The binder covered a surface made almost entirely of loops on a DUF1540 domain-containing protein from Clostridium, where a tryptophan and neighboring tyrosine lay near a lysine and an acidic stretch.

Target sequence: MAKLNCSVKNCTNNYDSYCCINEIKVVGAQASASEATCCENFQESEDAFTNNIQTPNINLSINCEATNCNHNSNCTCEADYVDINGAWAYECGETKCSSFSCK

Starting antibody Fv: VH: QVQLVQSGAEVKKPGSSVKVSCKASGGTLSRVLLNWVRQAPGQGLEWMGGIDPTRDRINYAQKFQGRVTITADKSTSTAYMELSSLRSEDTAVYYCARLSPDTEDNEDDIGVWGQGTTVTVSS VL: QSVLTQPPSASGTPGQRVTISCSGSSSIMGYGYINWYQQLPGTAPKLLIYDDKNRLSGVPDRFSGSKSGTSASLAISGLQSEDEADYYCAALLVRDVLEVFGGGIKLTVL

The predicted pose of the binder on its target:
Amino acid sequence: MAKLNCSVKNCTNNYDSYCCINEIKVVGAQASASEATCCENFQESEDAFTNNIQTPNINLSINCEATNCNHNSNCTCEADYVDINGAWAYECGETKCSSFSCK
Amino acid sequence: QVQLVQSGAEVKKPGSSVKVSCKASGGTLSRVLLNWVRQAPGQGLEWMGGIDPTRDRINYAQKFQGRVTITADKSTSTAYMELSSLRSEDTAVYYCARLSPDTEDNEDDIGVWGQGTTVTVSS
Amino acid sequence: QSVLTQPPSASGTPGQRVTISCSGSSSIMGYGYINWYQQLPGTAPKLLIYDDKNRLSGVPDRFSGSKSGTSASLAISGLQSEDEADYYCAALLVRDVLEVFGGGIKLTVL
């Protein structure tokens, strides 16, 4: 379980920089830098006027394909804090794990 | 650097229409939001509507729905705002504004405003 | 409603720290990126702070932005006479192509 800060406020799962689903997957099995990672669960929000306030999670489970990351243990993120960036993303490839730390 | 250059001031009669242009130079209309904001004399900023050309999305403030039309022409990097059925209370300065996400290449261009276009509606 | 609320005016003396507030609904504040604009008399607004706390290039570091809950703040330290202006907060909802403006606050430097 990690504390997540996500700046991708146009994601349907984002509220106030928290994530509202309790499990995400970071992809980028060959990643050697943050830019080669992304959040697989990104989904662009359709309309803020029709969205109800979702329940944010302070801690969530992070599955991670980026085995070159120092925080990765058996495809699970063991970091205490994770930052996901990609403000204004149009697709998941424009998001990234900024906490990626190459071995 | 991106600059937004708007068309010149206009004097209009009630019931007519005005079309204000906003040309971007030194940048594109891709991955940006273009807003139209007006300001009546002595008043605050009033959002009229905006366009996201990449997402093909347009939104209008409810107050102006049915009277305002916002368009963009990517080939000329020019946006337009047309306001119809003009009234004296539409007398204002009309601004276009360009907002983009923060990237390494655009530190100075994240938020750029046009110089404003004064529209005066009088009989 | 989704309107952003700002006090109508604030004042300070040179060298003082002034904090300008902005509040809105949980919906607007939770889903919006908060921008701060400065408008000097007779000029177009100028972006100072984007995405809640990021200072635009060329803006003095005595300007800072923050957001907590349903409230956002613009702080100006070391207040100077040229800081006398109108200040607007705005919430940018990118997917909605919508920027909600506050009513503005007139800052007077005494």

All structures and changes in binding came from computation, not measurement. Residues are numbered sequentially along each chain.

At the start, both antibody chains packed against target W88. The heavy chain also met target Y90, while the light chain reached target K9, Y15, D16 and the loop from E44 to A48.

The first trial changed light-chain L to F at position 93 and V to L at position 94. Modeling suggested that the binder gained affinity, and this variant became the running best. F93 rested on target A48, where leucine had made no steady contact. L94 kept valine's contact with target W88 and also reached N10 and Y90. The larger hydrophobic side chains probably filled spare room, though neither could be credited alone.

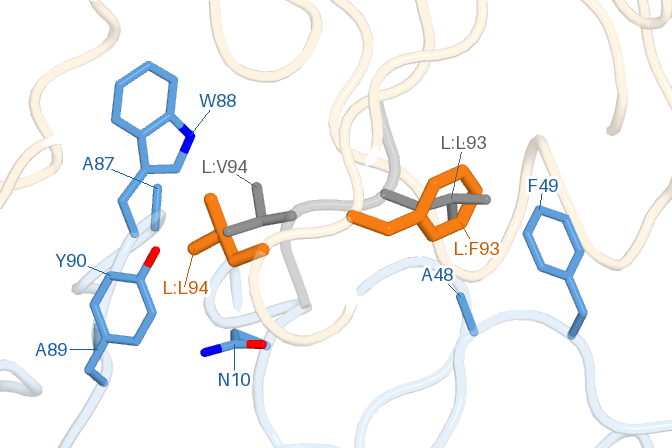
Light-chain L to F at position 93 and V to L at position 94 near target N10, A48, W88 and Y90, with old side chains gray, new ones orange and target residues blue. Dashes in these pictures mark polar contacts in a single prediction; the discussion ignores those that don't recur across predictions.

With heavy-chain P to M at position 101 and light-chain Y to W at position 33, predicted engagement of the target waned sharply. Methionine touched target W88 and Y90 as proline had. Tryptophan preserved tyrosine's packing but lost its hydrogen bonds to the backbone of target K9 and N10, suggesting that the larger ring fitted this loop poorly.

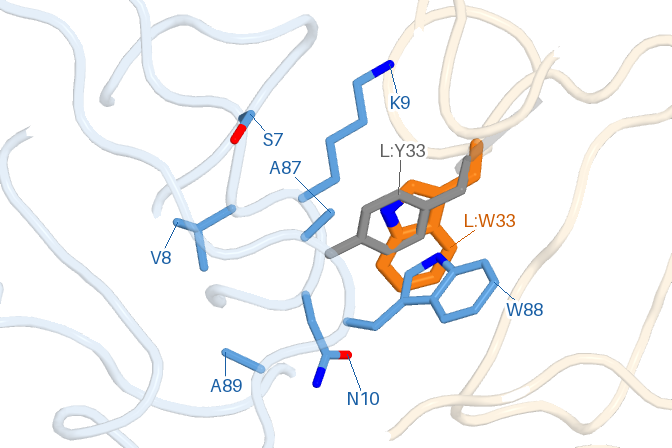
Light-chain Y to W at position 33 beside target K9, N10 and W88.

Following light-chain L to F at position 92 and D to E at position 96, computed binding was reduced. F92 simply took over leucine's contact with target W88. E96 kept the hydrogen bond to target A48's backbone but now pressed against target D47, which may have increased repulsion between the acids.

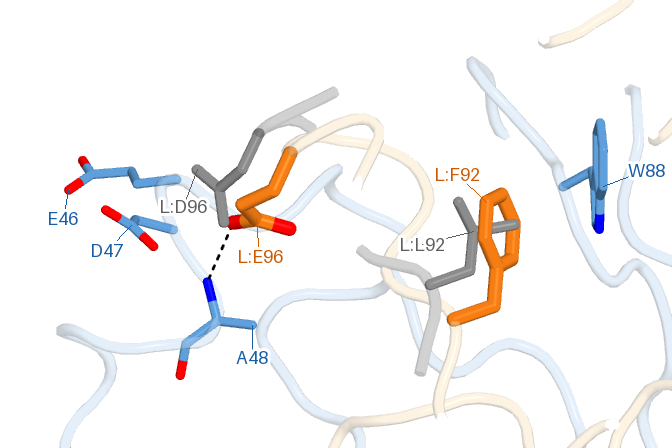
Light-chain L to F at position 92 and D to E at position 96, with target D47, A48 and W88.

Carrying light-chain Y to W at position 33 and L to Y at position 94, the binder was predicted to bind far worse than the running best. Y94 added a hydrogen bond to target Y90, but W33 again lacked those to the backbone of target K9 and N10. The repeated loss cast suspicion on this tryptophan without isolating it.

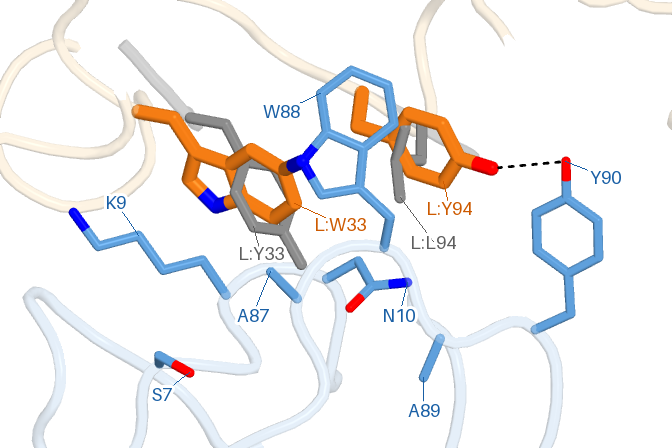
Light-chain Y to W at position 33 and L to Y at position 94, with target K9, W88 and Y90.

The next trial modeled heavy-chain R to F at position 55 with light-chain L to I at position 94, which appeared to impair binding. F55 lay against target Y90 as arginine had. I94 retained target W88 but lost N10 and Y90, perhaps because isoleucine, branching nearer the backbone, lacked leucine's reach.

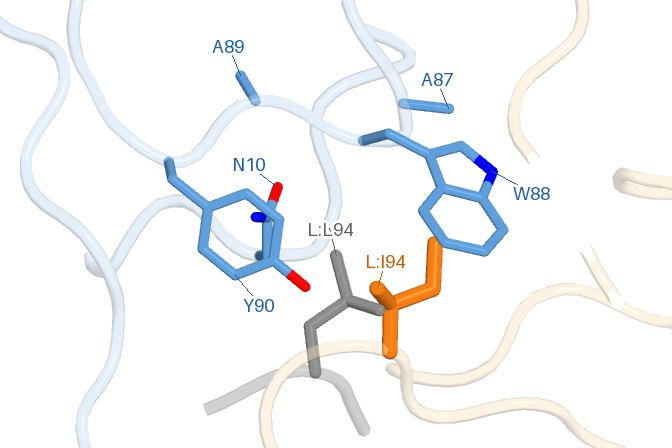
Light-chain L to I at position 94 near target N10, W88 and Y90.

Changing light-chain S to Y at position 26 and G to N at position 30 badly hurt predicted binding. The original residues had hydrogen-bonded to target Y15 and D16 through their own backbones. Their replacements packed against those residues, with N30 still bonding to the D16 backbone, but light-chain K67 lost its salt bridge to target D16. Small residues may have allowed a closer approach.

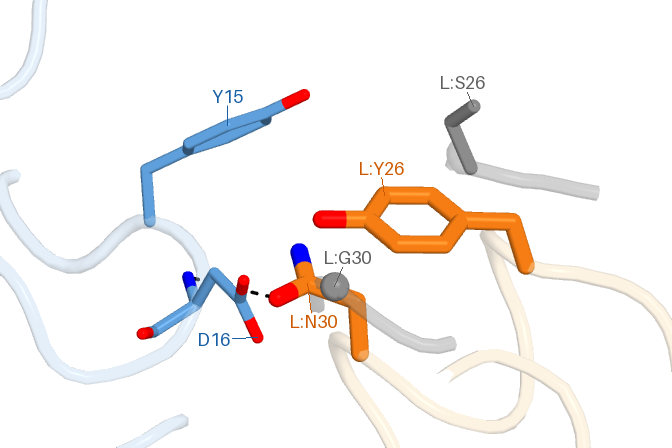
Light-chain S to Y at position 26 and G to N at position 30 beside target Y15 and D16.

Upon mutation of heavy-chain E to Y at position 107 and light-chain Y to R at position 31, modeling suggested a gain in affinity, and both were carried forward. Y107 reached target W88, whereas glutamate had had no steady partner. R31 exchanged tyrosine's contacts with target Y15 and N52 for a hydrogen bond to the A48 backbone. Aromatic packing, a positive charge near the acidic loop, or both could have helped.

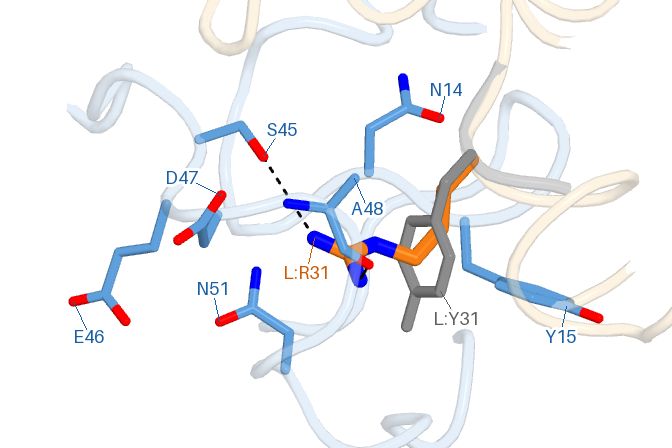
Light-chain Y to R at position 31 among target Y15, E46, D47 and A48.

With heavy-chain P to W at position 101 and light-chain R to S at position 95, predicted engagement persisted essentially unchanged, so the running best stood. W101 met target W88 as proline had. S95 replaced arginine's salt bridge to target E44 with a hydrogen bond and also bonded to target N10, possibly an even trade.

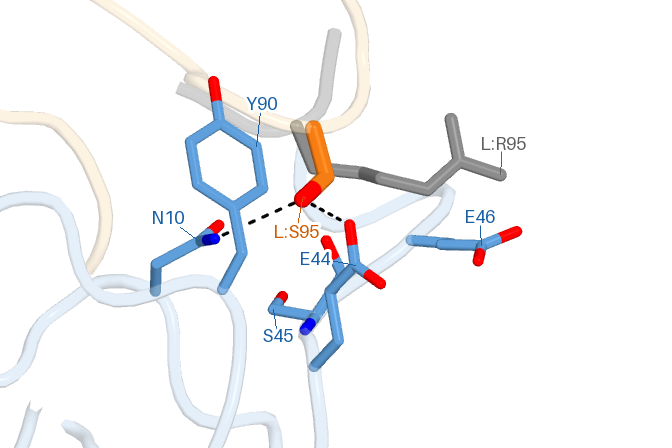
Light-chain R to S at position 95 near target N10, E44 and S45.

After light-chain G to N at position 30 and D to P at position 51, modeled binding was reduced. N30 added contacts with target Y15 and D16, but light-chain S26 and G32 lost their backbone hydrogen bonds. P51 touched target W88 at the expense of aspartate's salt bridge to target K9. The new contacts apparently did not repay these losses.

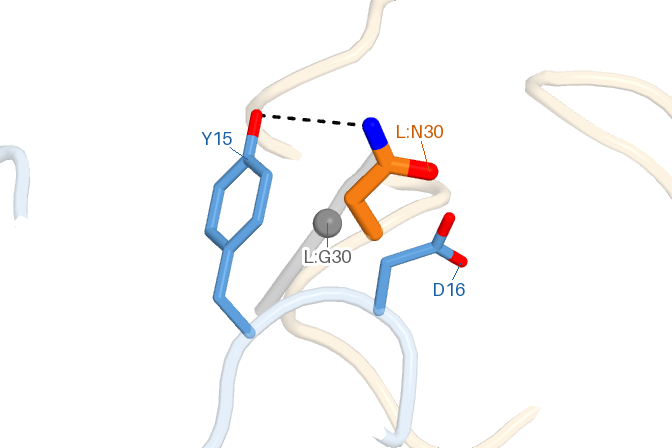
Light-chain G to N at position 30 beside target Y15 and D16.

Carrying light-chain G to E at position 32 and R to L at position 95, the binder was expected to bind far worse than the running best. Glycine's backbone had bonded to target K9, and arginine had paired with target E44. The variant could not be placed reliably on the target, so no new contacts could explain the result.

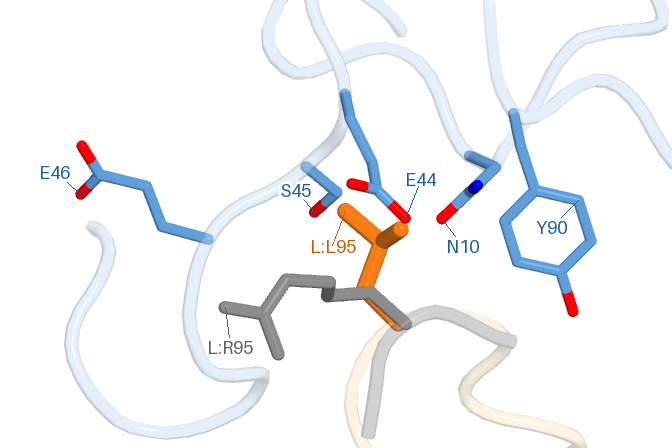
Light-chain R to L at position 95, overlaid on the earlier design's pose near target N10, E44 and S45.

Heavy-chain P to W at position 101 was then modeled with light-chain L to H at position 94, and the pair appeared to impair binding severely. W101 kept proline's contact with target W88, while H94 kept W88 but lost target N10 and Y90. Since W101 had been tolerated in another pairing, the more polar histidine was the likelier cause.

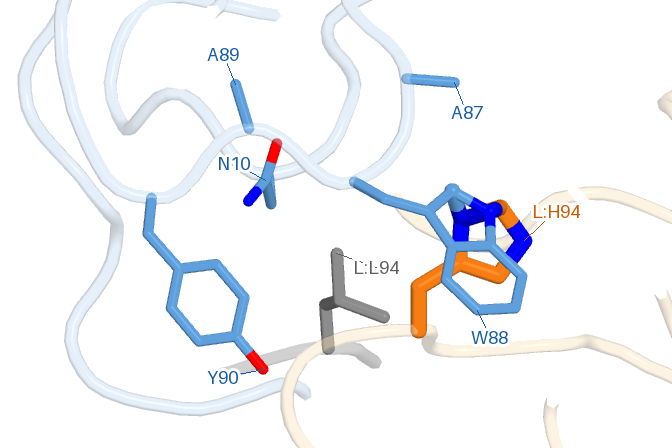
Light-chain L to H at position 94 near target N10, W88 and Y90.

Changing heavy-chain R to L at position 55 and light-chain D to L at position 51 hurt predicted binding. L55 still lay against target Y90. L51 traded the salt bridge with target K9 for packing against target A87 and W88. As with proline there, hydrophobic contact seemed a poor substitute for the charge pair, though losing arginine may also have mattered.

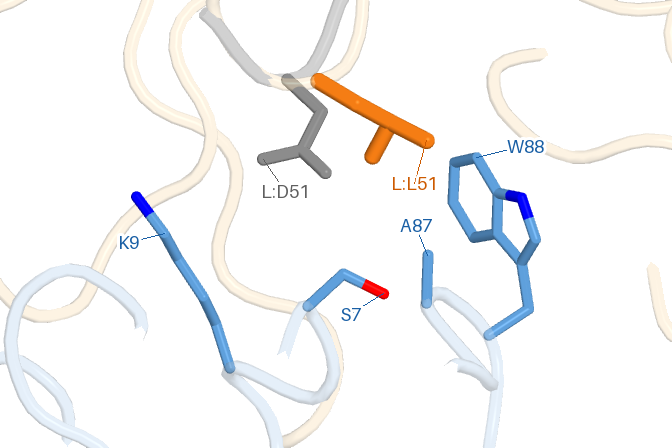
Light-chain D to L at position 51 near target K9, A87 and W88.

With heavy-chain I to Y at position 110 and light-chain V to P at position 97, modeling suggested that the binder gained affinity, giving a new running best. Y110 kept isoleucine's packing against target W88 and added a hydrogen bond to it. Heavy-chain L33 and L99 regained that tryptophan as Y107 left it. Light-chain position 97 made no steady contact before or after, so any benefit from proline was presumably indirect, perhaps through loop stiffening.

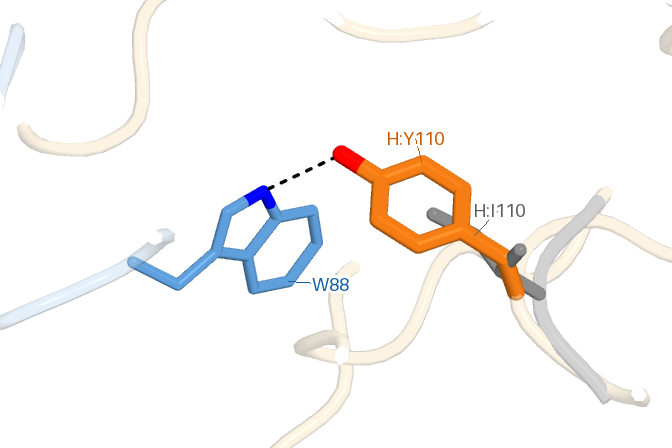
Heavy-chain I to Y at position 110 beside target W88.

For light-chain Y to A at position 33 with L to F at position 92, computed engagement stayed about the same, and neither mutation was kept. Alanine only grazed target K9, giving up tyrosine's hydrogen bonds, while F92 met target W88 as leucine had. Either the tyrosine was dispensable, or other changes, including new heavy-chain S100 and Y107 contacts with W88, compensated.

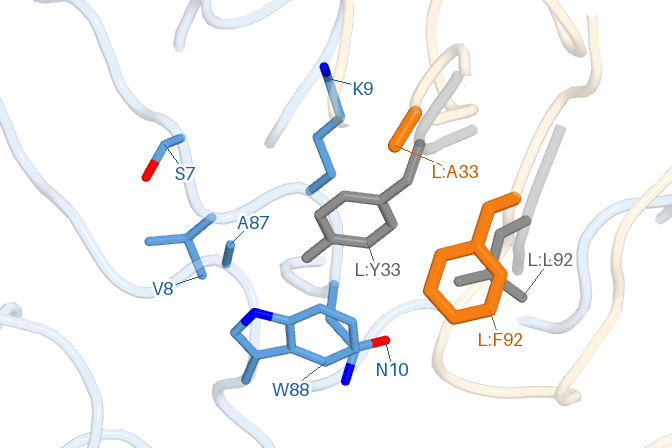
Light-chain Y to A at position 33 and L to F at position 92, with target K9, N10 and W88.

Following light-chain F to W at position 93 and L to V at position 94, predicted binding was greatly reduced. W93 spread beyond target A48 to N10, S45, D47 and F49. However, V94 fell short of target Y90, and heavy-chain Y110 lost its hydrogen bond to target W88. Broader contact apparently did not mean a better fit.

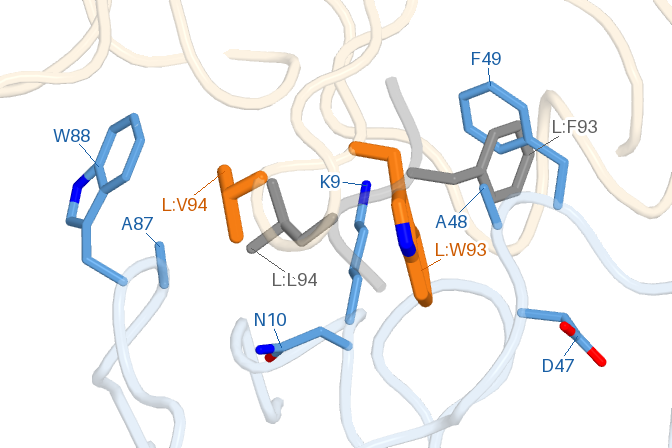
Light-chain F to W at position 93 and L to V at position 94, with target N10, A48, F49 and W88.

Carrying light-chain R to Y at position 31 and D to N at position 96, the binder was predicted to bind far worse than the running best. Arginine had hydrogen-bonded to target S45 and the backbone of E46, D47, A48 and T50; tyrosine instead packed against target Y15, F49 and T50. N96 removed a like charge near target D47 but lost the bond to target A48. Together, the mutations probably loosened the hold on this loop.

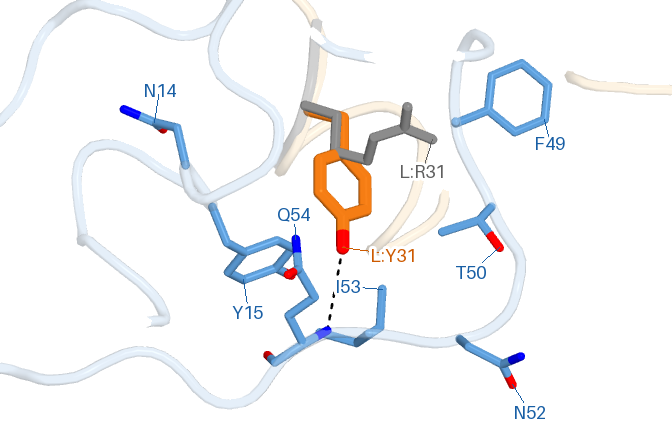
Light-chain R to Y at position 31 near target Y15, F49 and T50.

Another trial modeled light-chain R to Q at position 31 and I to F at position 34, which appeared to leave binding largely unaffected; neither was kept. Glutamine only brushed the target, and position 34 had no steady contact in either form. The contacts did not explain why losing arginine's hydrogen bonds cost so little.

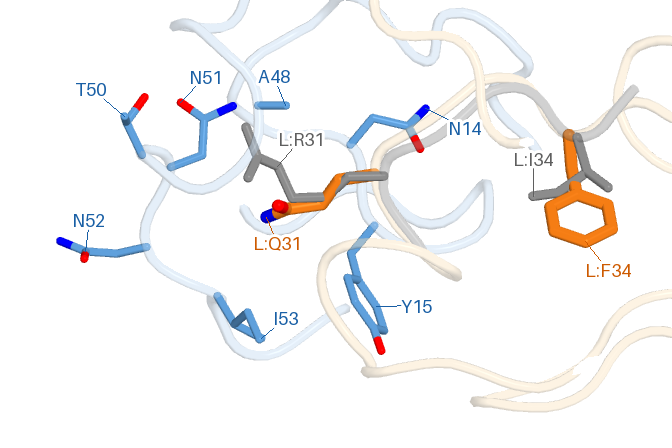
Light-chain R to Q at position 31 and I to F at position 34, with target Y15, A48 and N52.

The overall best design was: VH: QVQLVQSGAEVKKPGSSVKVSCKASGGTLSRVLLNWVRQAPGQGLEWMGGIDPTRDRINYAQKFQGRVTITADKSTSTAYMELSSLRSEDTAVYYCARLSPDTEDNYDDYGVWGQGTTVTVSS VL: QSVLTQPPSASGTPGQRVTISCSGSSSIMGRGYINWYQQLPGTAPKLLIYDDKNRLSGVPDRFSGSKSGTSASLAISGLQSEDEADYYCAALFLRDPLEVFGGGIKLTVL

It carried heavy-chain Y107 and Y110 and light-chain R31, F93, L94 and P97. It was predicted to bind far better than the start, through a confidently modeled interface.

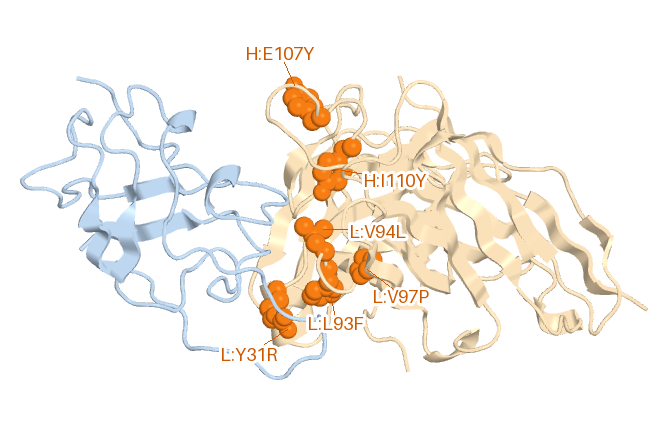
The whole final complex, with the target pale blue, the binder pale orange and side chains that differ from the start as orange spheres.

The predictions favored surrounding target W88 with hydrophobic side chains: heavy-chain L33, L99 and P101, light-chain L92 and L94, and a hydrogen-bonding tyrosine at heavy-chain position 110. In the light chain, they favored leucine at 94 spanning target N10, W88 and Y90, phenylalanine at 93 against target A48, an acid at 51 facing target K9, and small residues at 26, 30 and 32 for backbone hydrogen bonds. Light-chain R31 and D96 held the acidic loop, although glutamine at 31 was tolerated, and heavy-chain R55 covered target Y90.

Because mutations came in pairs, the warnings remained inferences. The predictions argued against tryptophan at light-chain position 33, against replacing light-chain G30, L94 or D96, and against exchanging light-chain D51 or heavy-chain R55 for hydrophobic residues.